A phenylalanine on a helix of the target, an aldolase from Rhodospirillales, offered a nonpolar surface in a site otherwise rich in charged side chains. The binder was a 90-residue minibinder with three helices.

Target sequence: MAADKTKSHTHEREHAHREEADFKRLARRNKLFGLWAAKELGYDGEAADAYARDVIYSDLDEPGEDDMFRKVTADFERHGKKVSRDTLMQKLAESMHKAEAEK

Starting binder sequence: SEVMRRRWNLQLKAYTLVFLLELLEESDDEEETERVRRDAEEAFEELRRYLDENADKLNVVDNEILFELIAEKYRRVMAKIEAHQRRRHQ

In silico complex, binder last:
Amino acid sequence: MAADKTKSHTHEREHAHREEADFKRLARRNKLFGLWAAKELGYDGEAADAYARDVIYSDLDEPGEDDMFRKVTADFERHGKKVSRDTLMQKLAESMHKAEAEK
Amino acid sequence: SEVMRRRWNLQLKAYTLVFLLELLEESDDEEETERVRRDAEEAFEELRRYLDENADKLNVVDNEILFELIAEKYRRVMAKIEAHQRRRHQ
């Protein structure tokens, strides 16, 4: 398909831009969620950033939150801590609100 | 349906690449940057390959426009990394 055809598709271009922006917001949400979990586990600075990247990588095989929640729950347990799904959902929602505010 | 499944897989691969590009733009560590850069290169090739292999089922204008937008971001981020690395060698 030629690039010239894409310039005549204004509605499709607007949709694609919104989709790409949605991907960015989700990426930001997951990073903020991972940073929250890192703090709870006692990480700071570069170690917290590295943990958040590991959280992000855990979610890349399927859409949804289950792989990420499974990882964080297991990591908490290894540190002698428990976390409920309700708490994870609440922190994910808080992270999404923050990600949306960073327009 | 098969079309929905293929569209969903496309979105997941695009999502993966965008995530990795966001990490690269914020990375300060040389070893971390190089590792994430290689992962981003693989994700870009995987996204491109998926579109090529599924062209008969995914070849709609908005998928091509989405890929063009993400590919432009990919090239821009990689160029920034190359420029940064050249300054370290000078």

Binder helix 1 initially lay across target F23 and reached toward L60, helix 2 approached target R53 and Y57, and helix 3 ran along the target from about H9 to E20. All structures and outcomes came from computational prediction, with nothing measured in the laboratory. Each mutant was built on and compared with the baseline, the best design up to that point. Mutated positions always refer to the binder.

## Mutant 1

The mutation was D to E at position 29, a loop residue near the like-charged target E46. With it included, the binder was predicted to track the baseline closely, and it was not kept. The longer side chain remained near E46, presumably preserving any repulsion. Binder E26 lost its salt bridge to target R28 at no evident cost.

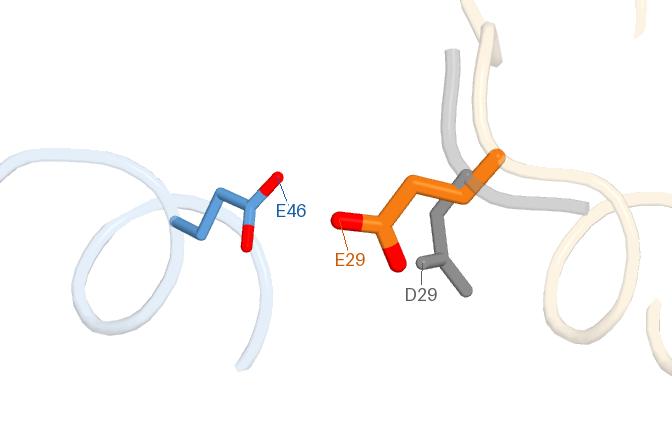
D to E at position 29 near target E46, with the old side chain in gray, the new one in orange and the target in blue. Dashes in these pictures mark polar contacts in a single prediction; only those that persist from model to model count as bonds in the text.

## Mutant 2

This mutant combined R to E at position 6, L to I at position 51 and D to A at position 62. Only D62, in helix 3, had been in regular contact with the target, at E12. It seemed from the prediction that this variant bound more strongly, and it became the baseline.

A62 merely grazed target E12, the other two residues stayed off the interface, and binder E32 came near the like-charged target E46. Removing a carboxylate from beside E12 may have relieved repulsion, although no mutation was isolated.

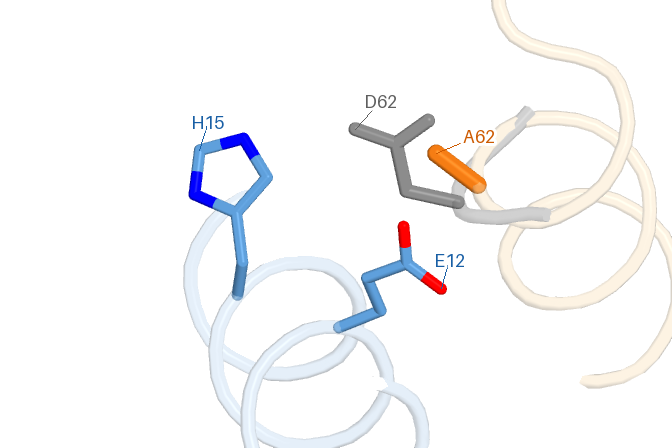
D to A at position 62, with target E12 and H15.

## Mutant 3

The mutations were T to L at position 16, V to P at position 61 and L to R at position 69. T16 had touched target L60, V61 had touched target E12, and L69 had rested against target A16 and H17. Predicted binding deteriorated sharply, and the set was discarded. The mutant could not be placed reliably on the target. A charge at the nonpolar position 69 was one possible cause among several.

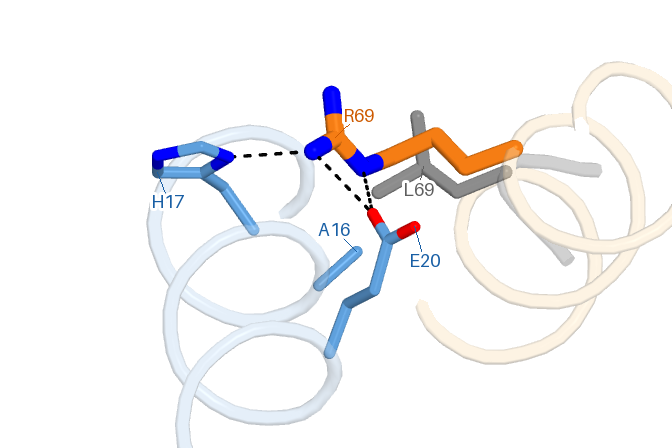
L to R at position 69, with target A16, H17 and E20.

## Mutant 4

The mutation was F to L at position 44, a helix 2 residue with no persistent target contact. With this change, the binder was expected to far outbind the baseline, which it replaced.

L44 also stayed off the interface, but the binder settled differently. Its W8 now lay against target F23 and L26, and its L12 against F23. Binder Q11 lost its hydrogen bond to target E19, A14 left target F23, and Y15 left target L26. The smaller residue may have altered packing between the binder's helices, letting helix 1 cover the nonpolar patch more effectively.

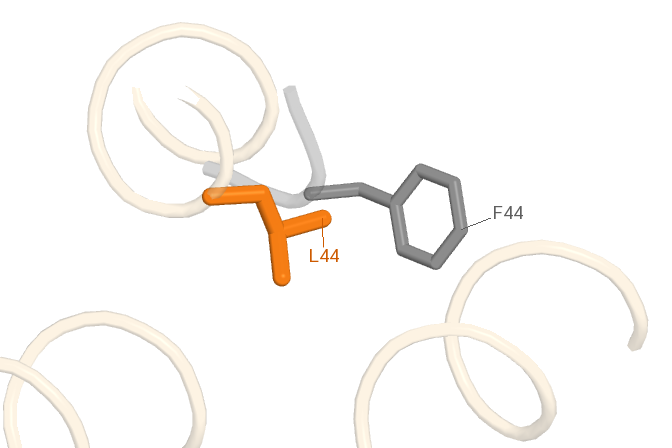
F to L at position 44, with no target residue near enough to be drawn.

## Mutant 5

The mutation was Q to F at position 11, where the glutamine in helix 1 had leaned on target F23. The variant appeared in the model to bind about as strongly as the baseline and was not retained. F11 touched the same residue. An additional ring perhaps offered little where binder W8, L12 and Y15 already surrounded F23.

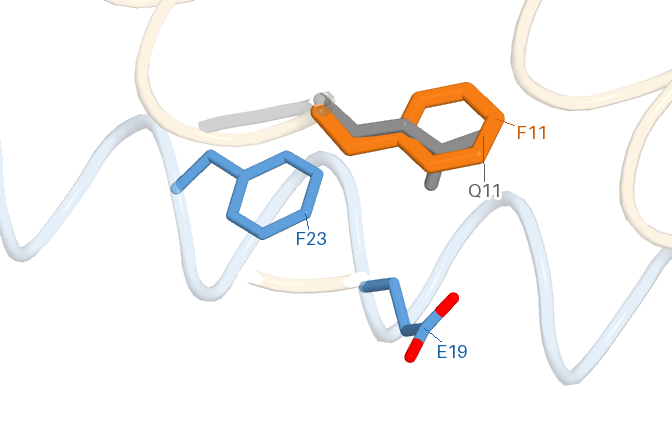
Q to F at position 11, with target E19 and F23.

## Mutant 6

This mutant carried E to R at position 6, Q to F at position 11 and V to P at position 61. E6 had been off the interface, Q11 against target F23, and V61 against target H9 and E12. Predicted binding held steady, and the baseline stayed in place.

R6 found no partner, F11 remained on target F23, and P61 kept target E12 but not H9. Proline is often tolerated near the start of a helix, and its acceptance here suggested that it did not alone explain mutant 3.

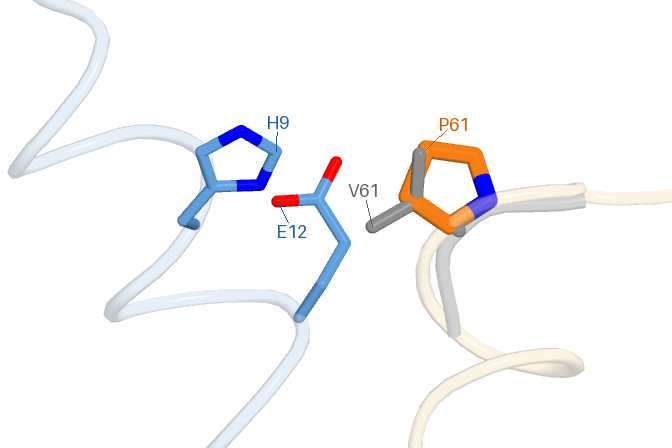
V to P at position 61, with target H9 and E12.

## Mutant 7

The mutation was L to I at position 69, where the leucine in helix 3 had contacted target A16, H17 and E20. The binder carrying it was predicted to fall far short of the baseline, so leucine was kept. I69 touched the same residues, leaving the loss unexplained by contacts. Isoleucine branches closer to the backbone and may have fitted the helix or the target surface less well.

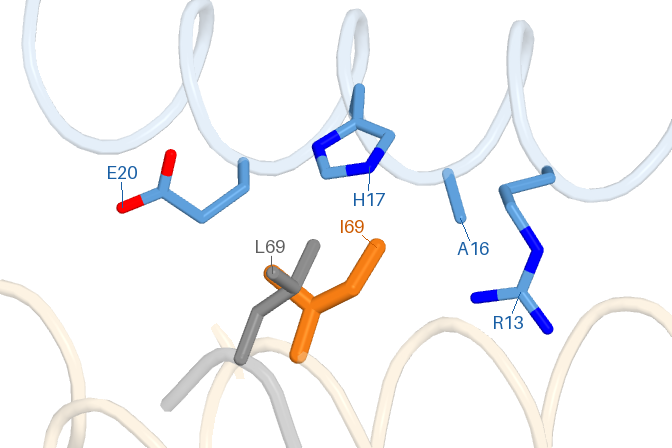
L to I at position 69, with target R13, A16, H17 and E20.

## Mutant 8

The mutation was D to L at position 39, in helix 2, where the aspartate had formed a hydrogen bond with target Y57. The modelled variant seemed to bind about as well as the baseline and was not adopted. L39 made no lasting contact, and binder L17 also lost touch with Y57. The hydrogen bond thus appeared dispensable, perhaps because water could replace it.

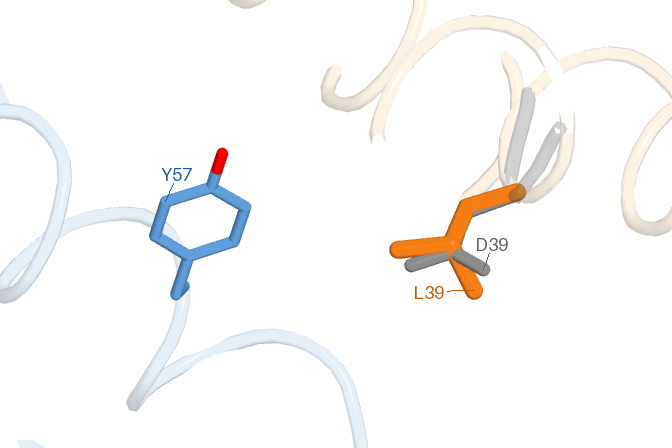
D to L at position 39, with target Y57.

## Mutant 9

The mutation was L to I at position 17, in helix 1, where the leucine had lain against target Y57 and L60. Computed binding deteriorated greatly, and the mutation was dropped.

I17 no longer engaged the target, and the binder moved. Its W8 left target F23 and L26, and its L12 traded F23 for target L60. The contacts of binder Q11 with target E19 and binder A14 with target F23 returned, recalling the arrangement before mutant 4. A side chain branched next to the backbone may have been unable to support the newer placement.

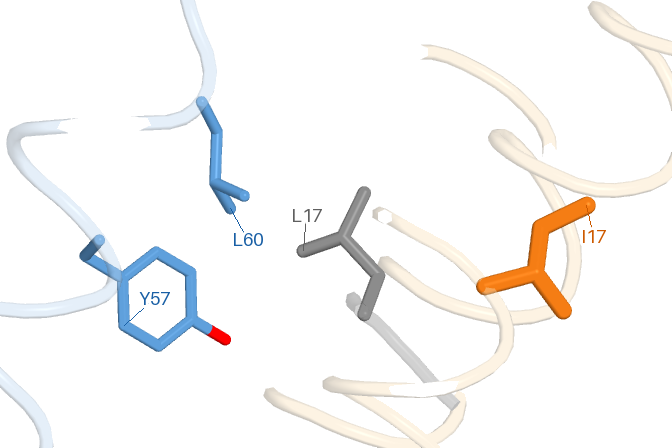
L to I at position 17, with target Y57 and L60.

## Mutant 10

The mutations were F to K at position 19, D to F at position 39 and L to I at position 69. F19 had spanned target A27, R28, K31 and I56, D39 had bonded to target Y57, and L69 had met target A16, H17 and E20. With all three included, the binder was predicted to underperform the baseline, and none was kept.

K19 only brushed target A27, F39 lay clear of the target, and I69 retained only target E20. Lysine probably suited the basic surroundings of position 19 poorly. However, the mutation at position 69 had cost more on its own, so the effects did not simply add.

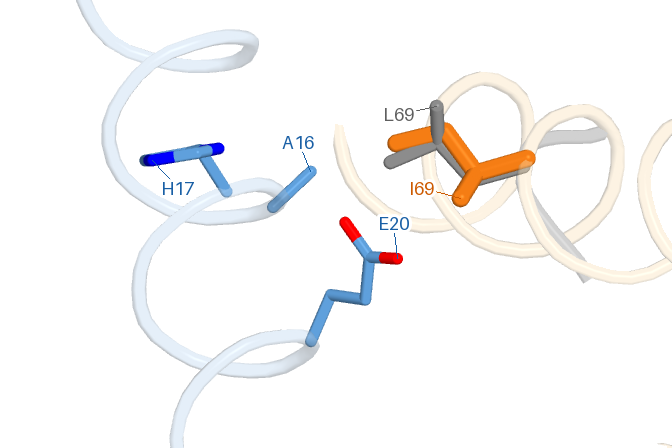
L to I at position 69, with target A16, H17 and E20.

## Mutant 11

The mutation was A to F at position 62, where the alanine had sat against target E12. The prediction indicated that this variant bound far less strongly than the baseline, and it was set aside.

F62 reached target H15, A16 and E19, but the binder was displaced. Its W8 and L12 left target F23 for target P63 and L60, respectively, and its Q11 again bonded to target E19. The rigid ring may have acted as a wedge, gaining local contact at the expense of helix 1.

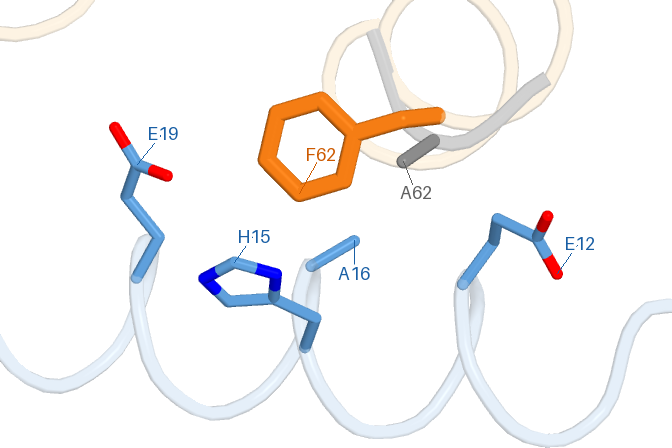
A to F at position 62, with target E12, H15, A16 and E19.

## Mutant 12

This mutant combined R to H at position 7, Y to D at position 15 and I to V at position 65. R7 had formed a salt bridge with target E19, Y15 had covered target E20, F23 and K24, and I65 had touched target E12, R13 and A16. Predicted binding fell steeply, and the baseline was retained.

No dependable arrangement of the complex emerged. Loss of the salt bridge and replacement of an aromatic ring by a carboxylate near target E20 were both plausible causes, but could not be separated.

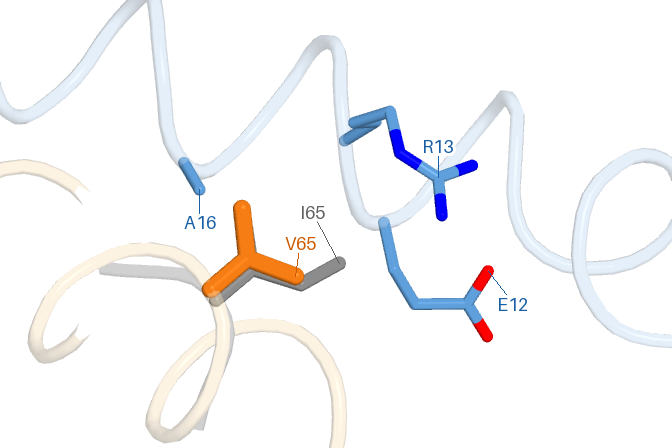
I to V at position 65, with target E12, R13 and A16 and the mutant superposed on the baseline's pose.

## Mutant 13

The mutation was I to A at position 65, the helix 3 residue contacting target E12, R13 and A16. With alanine there, the binder was expected to match the baseline closely, and the change was not carried forward. A65 only skimmed target R13 and A16. Bulk seemed unnecessary here, which pointed toward positions 7 and 15 in mutant 12 without ruling out an effect of valine.

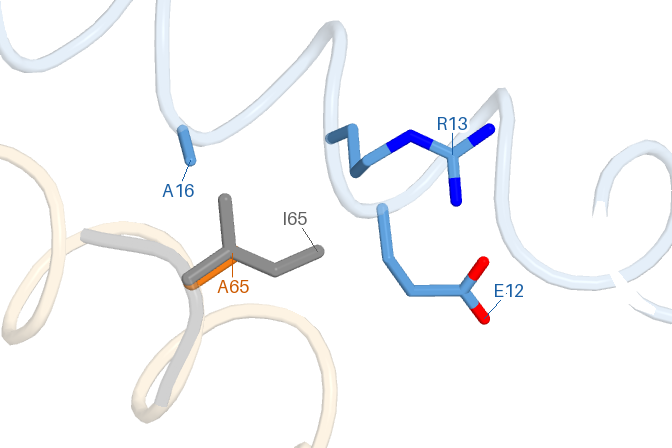
I to A at position 65, with target E12, R13 and A16.

## Mutant 14

The mutations were L to K at position 12, D to R at position 39 and A to L at position 62. L12 had contacted target F23 and L26, D39 had bonded to target Y57, and A62 had touched target E12. The modelled variant seemed to bind much more weakly than the baseline and was discarded.

K12 lay by target P63 and bonded to the backbone of target D59. R39 rested on target Y57, and L62 on target E12, H15 and A16. As the binder moved, its W8 left target F23 and L26, and its K13 lost a salt bridge to target D61. Lysine may have disfavored the nonpolar patch, though its effect was not isolated.

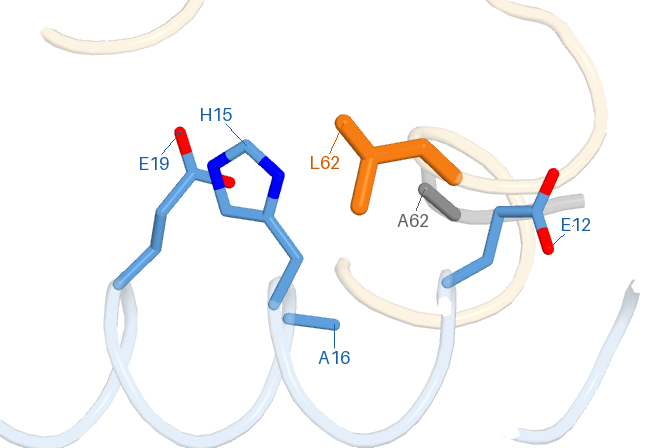
A to L at position 62, with target E12, H15, A16 and E19.

## Mutant 15

This mutant carried L to D at position 20, L to D at position 23 and V to L at position 36. L20 had contacted target R53, I56 and Y57, L23 had touched target K31 and R53, and V36 had touched target Y57. Predicted binding deteriorated severely, and the set was not kept.

Both aspartates formed salt bridges with target K31, while L36 just reached target R53. Binder T16 and L17 left target L60, and binder K13 parted from target D61. The new charge pairs apparently could not replace the nonpolar packing, and aspartate may also have destabilized helix 1.

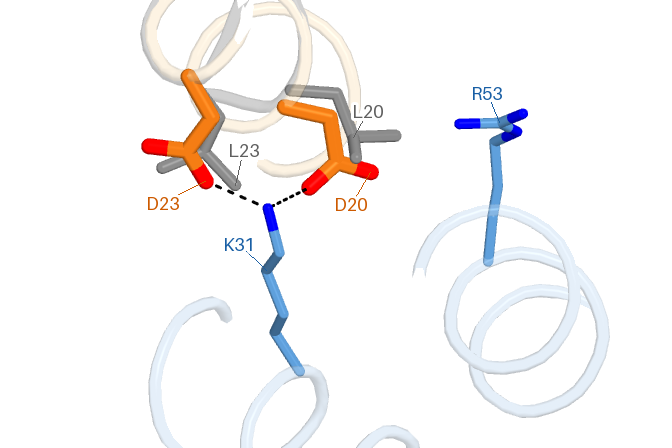
L to D at positions 20 and 23, with target K31 and R53 and the baseline binder superposed on the new pose.

## Mutant 16

The mutation was L to Q at position 24, late in helix 1, where the leucine had touched target R53. With glutamine present, the binder was predicted to stay level with the baseline, which was retained. Q24 kept the contact, suggesting that this peripheral position beside a flexible arginine accepted polar and nonpolar side chains alike.

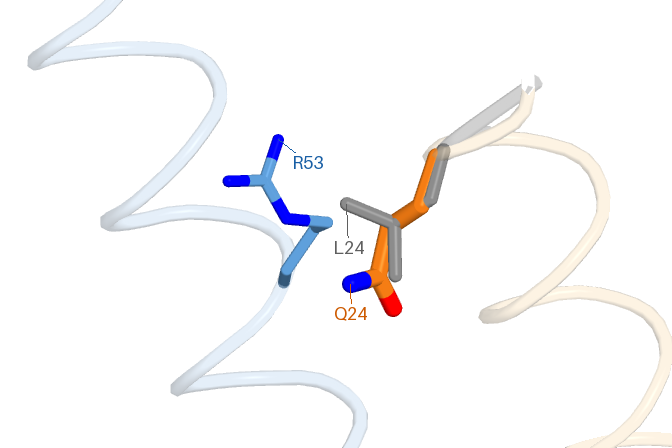
L to Q at position 24, with target R53.

## Mutant 17

The mutations were Q to F at position 11, I to L at position 51 and A to L at position 62. Q11 had touched target F23, I51 had been off the interface, and A62 had touched target E12. This variant appeared by prediction to bind about as strongly as the baseline and was not adopted.

F11 stayed on target F23, L51 remained out of contact, and L62 extended from target E12 to H15 and A16. Leucine, more flexible than phenylalanine, could evidently be accommodated here, making it a less likely cause of the loss in mutant 14.

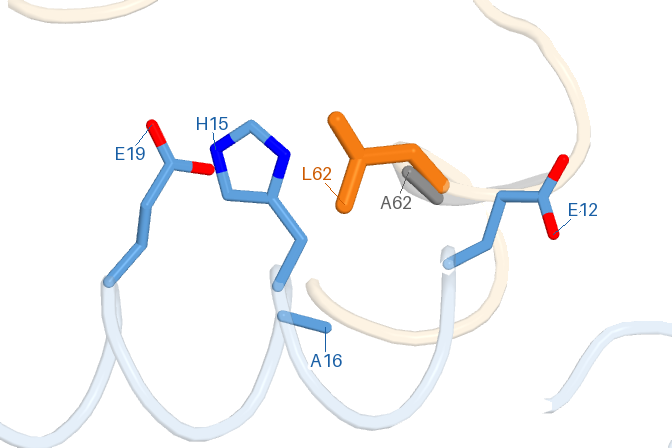
A to L at position 62, with target E12, H15, A16 and E19.

## Mutant 18

This mutant combined N to Y at position 9, L to F at position 12 and L to F at position 17. N9 had grazed target P63, L12 had contacted target F23 and L26, and L17 had contacted target Y57 and L60. Computed binding was essentially unchanged, and the baseline stood.

Both phenylalanines preserved the leucines' contacts, consistent with a preference for nonpolar side chains that branch away from the backbone. Y9 bonded to the backbone of target L60 and lay against target E62 and P63, but binder K13 lost its salt bridge to target D61. Gains and losses may have cancelled.

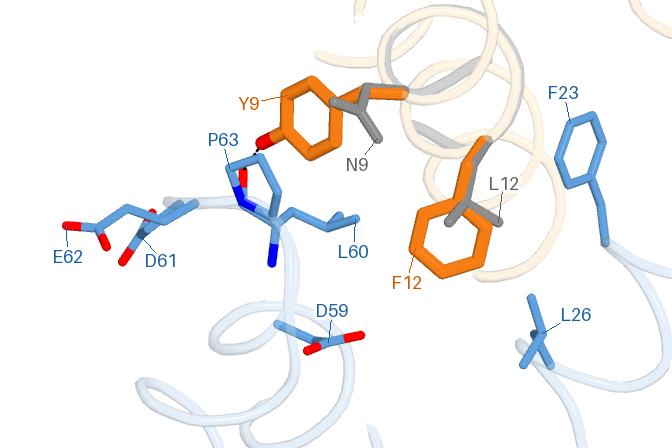
L to F at position 12 and N to Y at position 9, with target F23, L26 and D59 through P63.

## Mutant 19

The mutation was L to M at position 66, where the leucine in helix 3 had nestled among target A16, E19, E20 and F23. With methionine included, the binder was predicted to underperform the baseline by a wide margin, and leucine was kept.

M66 touched only target F23, and the binder repositioned. Its W8 and L12 came off F23, with L12 also leaving target L26 for P63. The compact, branched leucine had probably helped to seat both helices in a way that methionine could not.

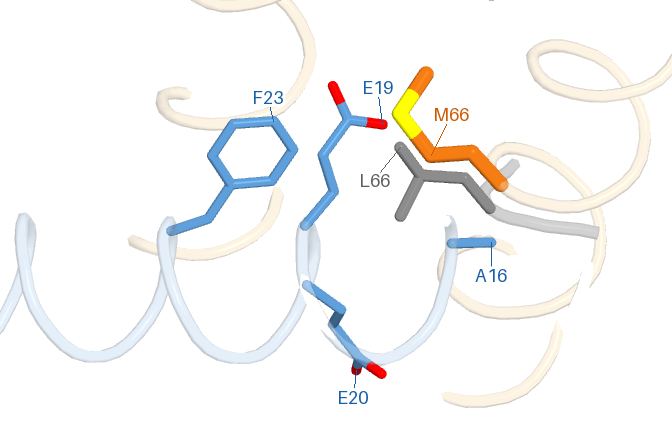
L to M at position 66, with target A16, E19, E20 and F23.

## Final design and preferences of the target

The best design was mutant 4, which had a confidently modelled interface and was predicted to bind far better than the start. It carried R to E at position 6, F to L at position 44, L to I at position 51 and D to A at position 62.

Final binder sequence: SEVMRERWNLQLKAYTLVFLLELLEESDDEEETERVRRDAEEALEELRRYIDENADKLNVVANEILFELIAEKYRRVMAKIEAHQRRRHQ

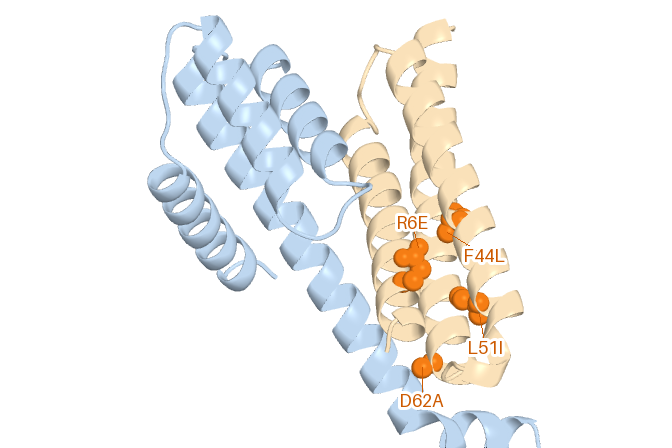
The final complex, with the target in pale blue, the binder in pale orange and side chains differing from the start as orange spheres.

The predictions favored nonpolar coverage of target F23 and L26 by binder W8 and L12, an arrangement that arose with leucine at position 44, outside the interface. Single mutations supported leucine at binder position 17, against target Y57 and L60, and at positions 66 and 69, along target A16 to F23. Position 17 also accepted phenylalanine in combination. Evidence from combined mutations, and therefore less certain, favored keeping binder R7 paired with target E19, aromatic residues at positions 15 and 19, and leucines at positions 20 and 23.

Binder positions 11, 24, 39 and 65 tolerated the single substitutions tried, and position 62 suited alanine or leucine. The predictions disfavored isoleucine at positions 17 and 69, methionine at position 66, phenylalanine at position 62, and combinations that put charges in place of the nonpolar interface residues of helix 1. Despite its many charged residues, this target was predicted to reward well-fitted nonpolar side chains more than additional salt bridges.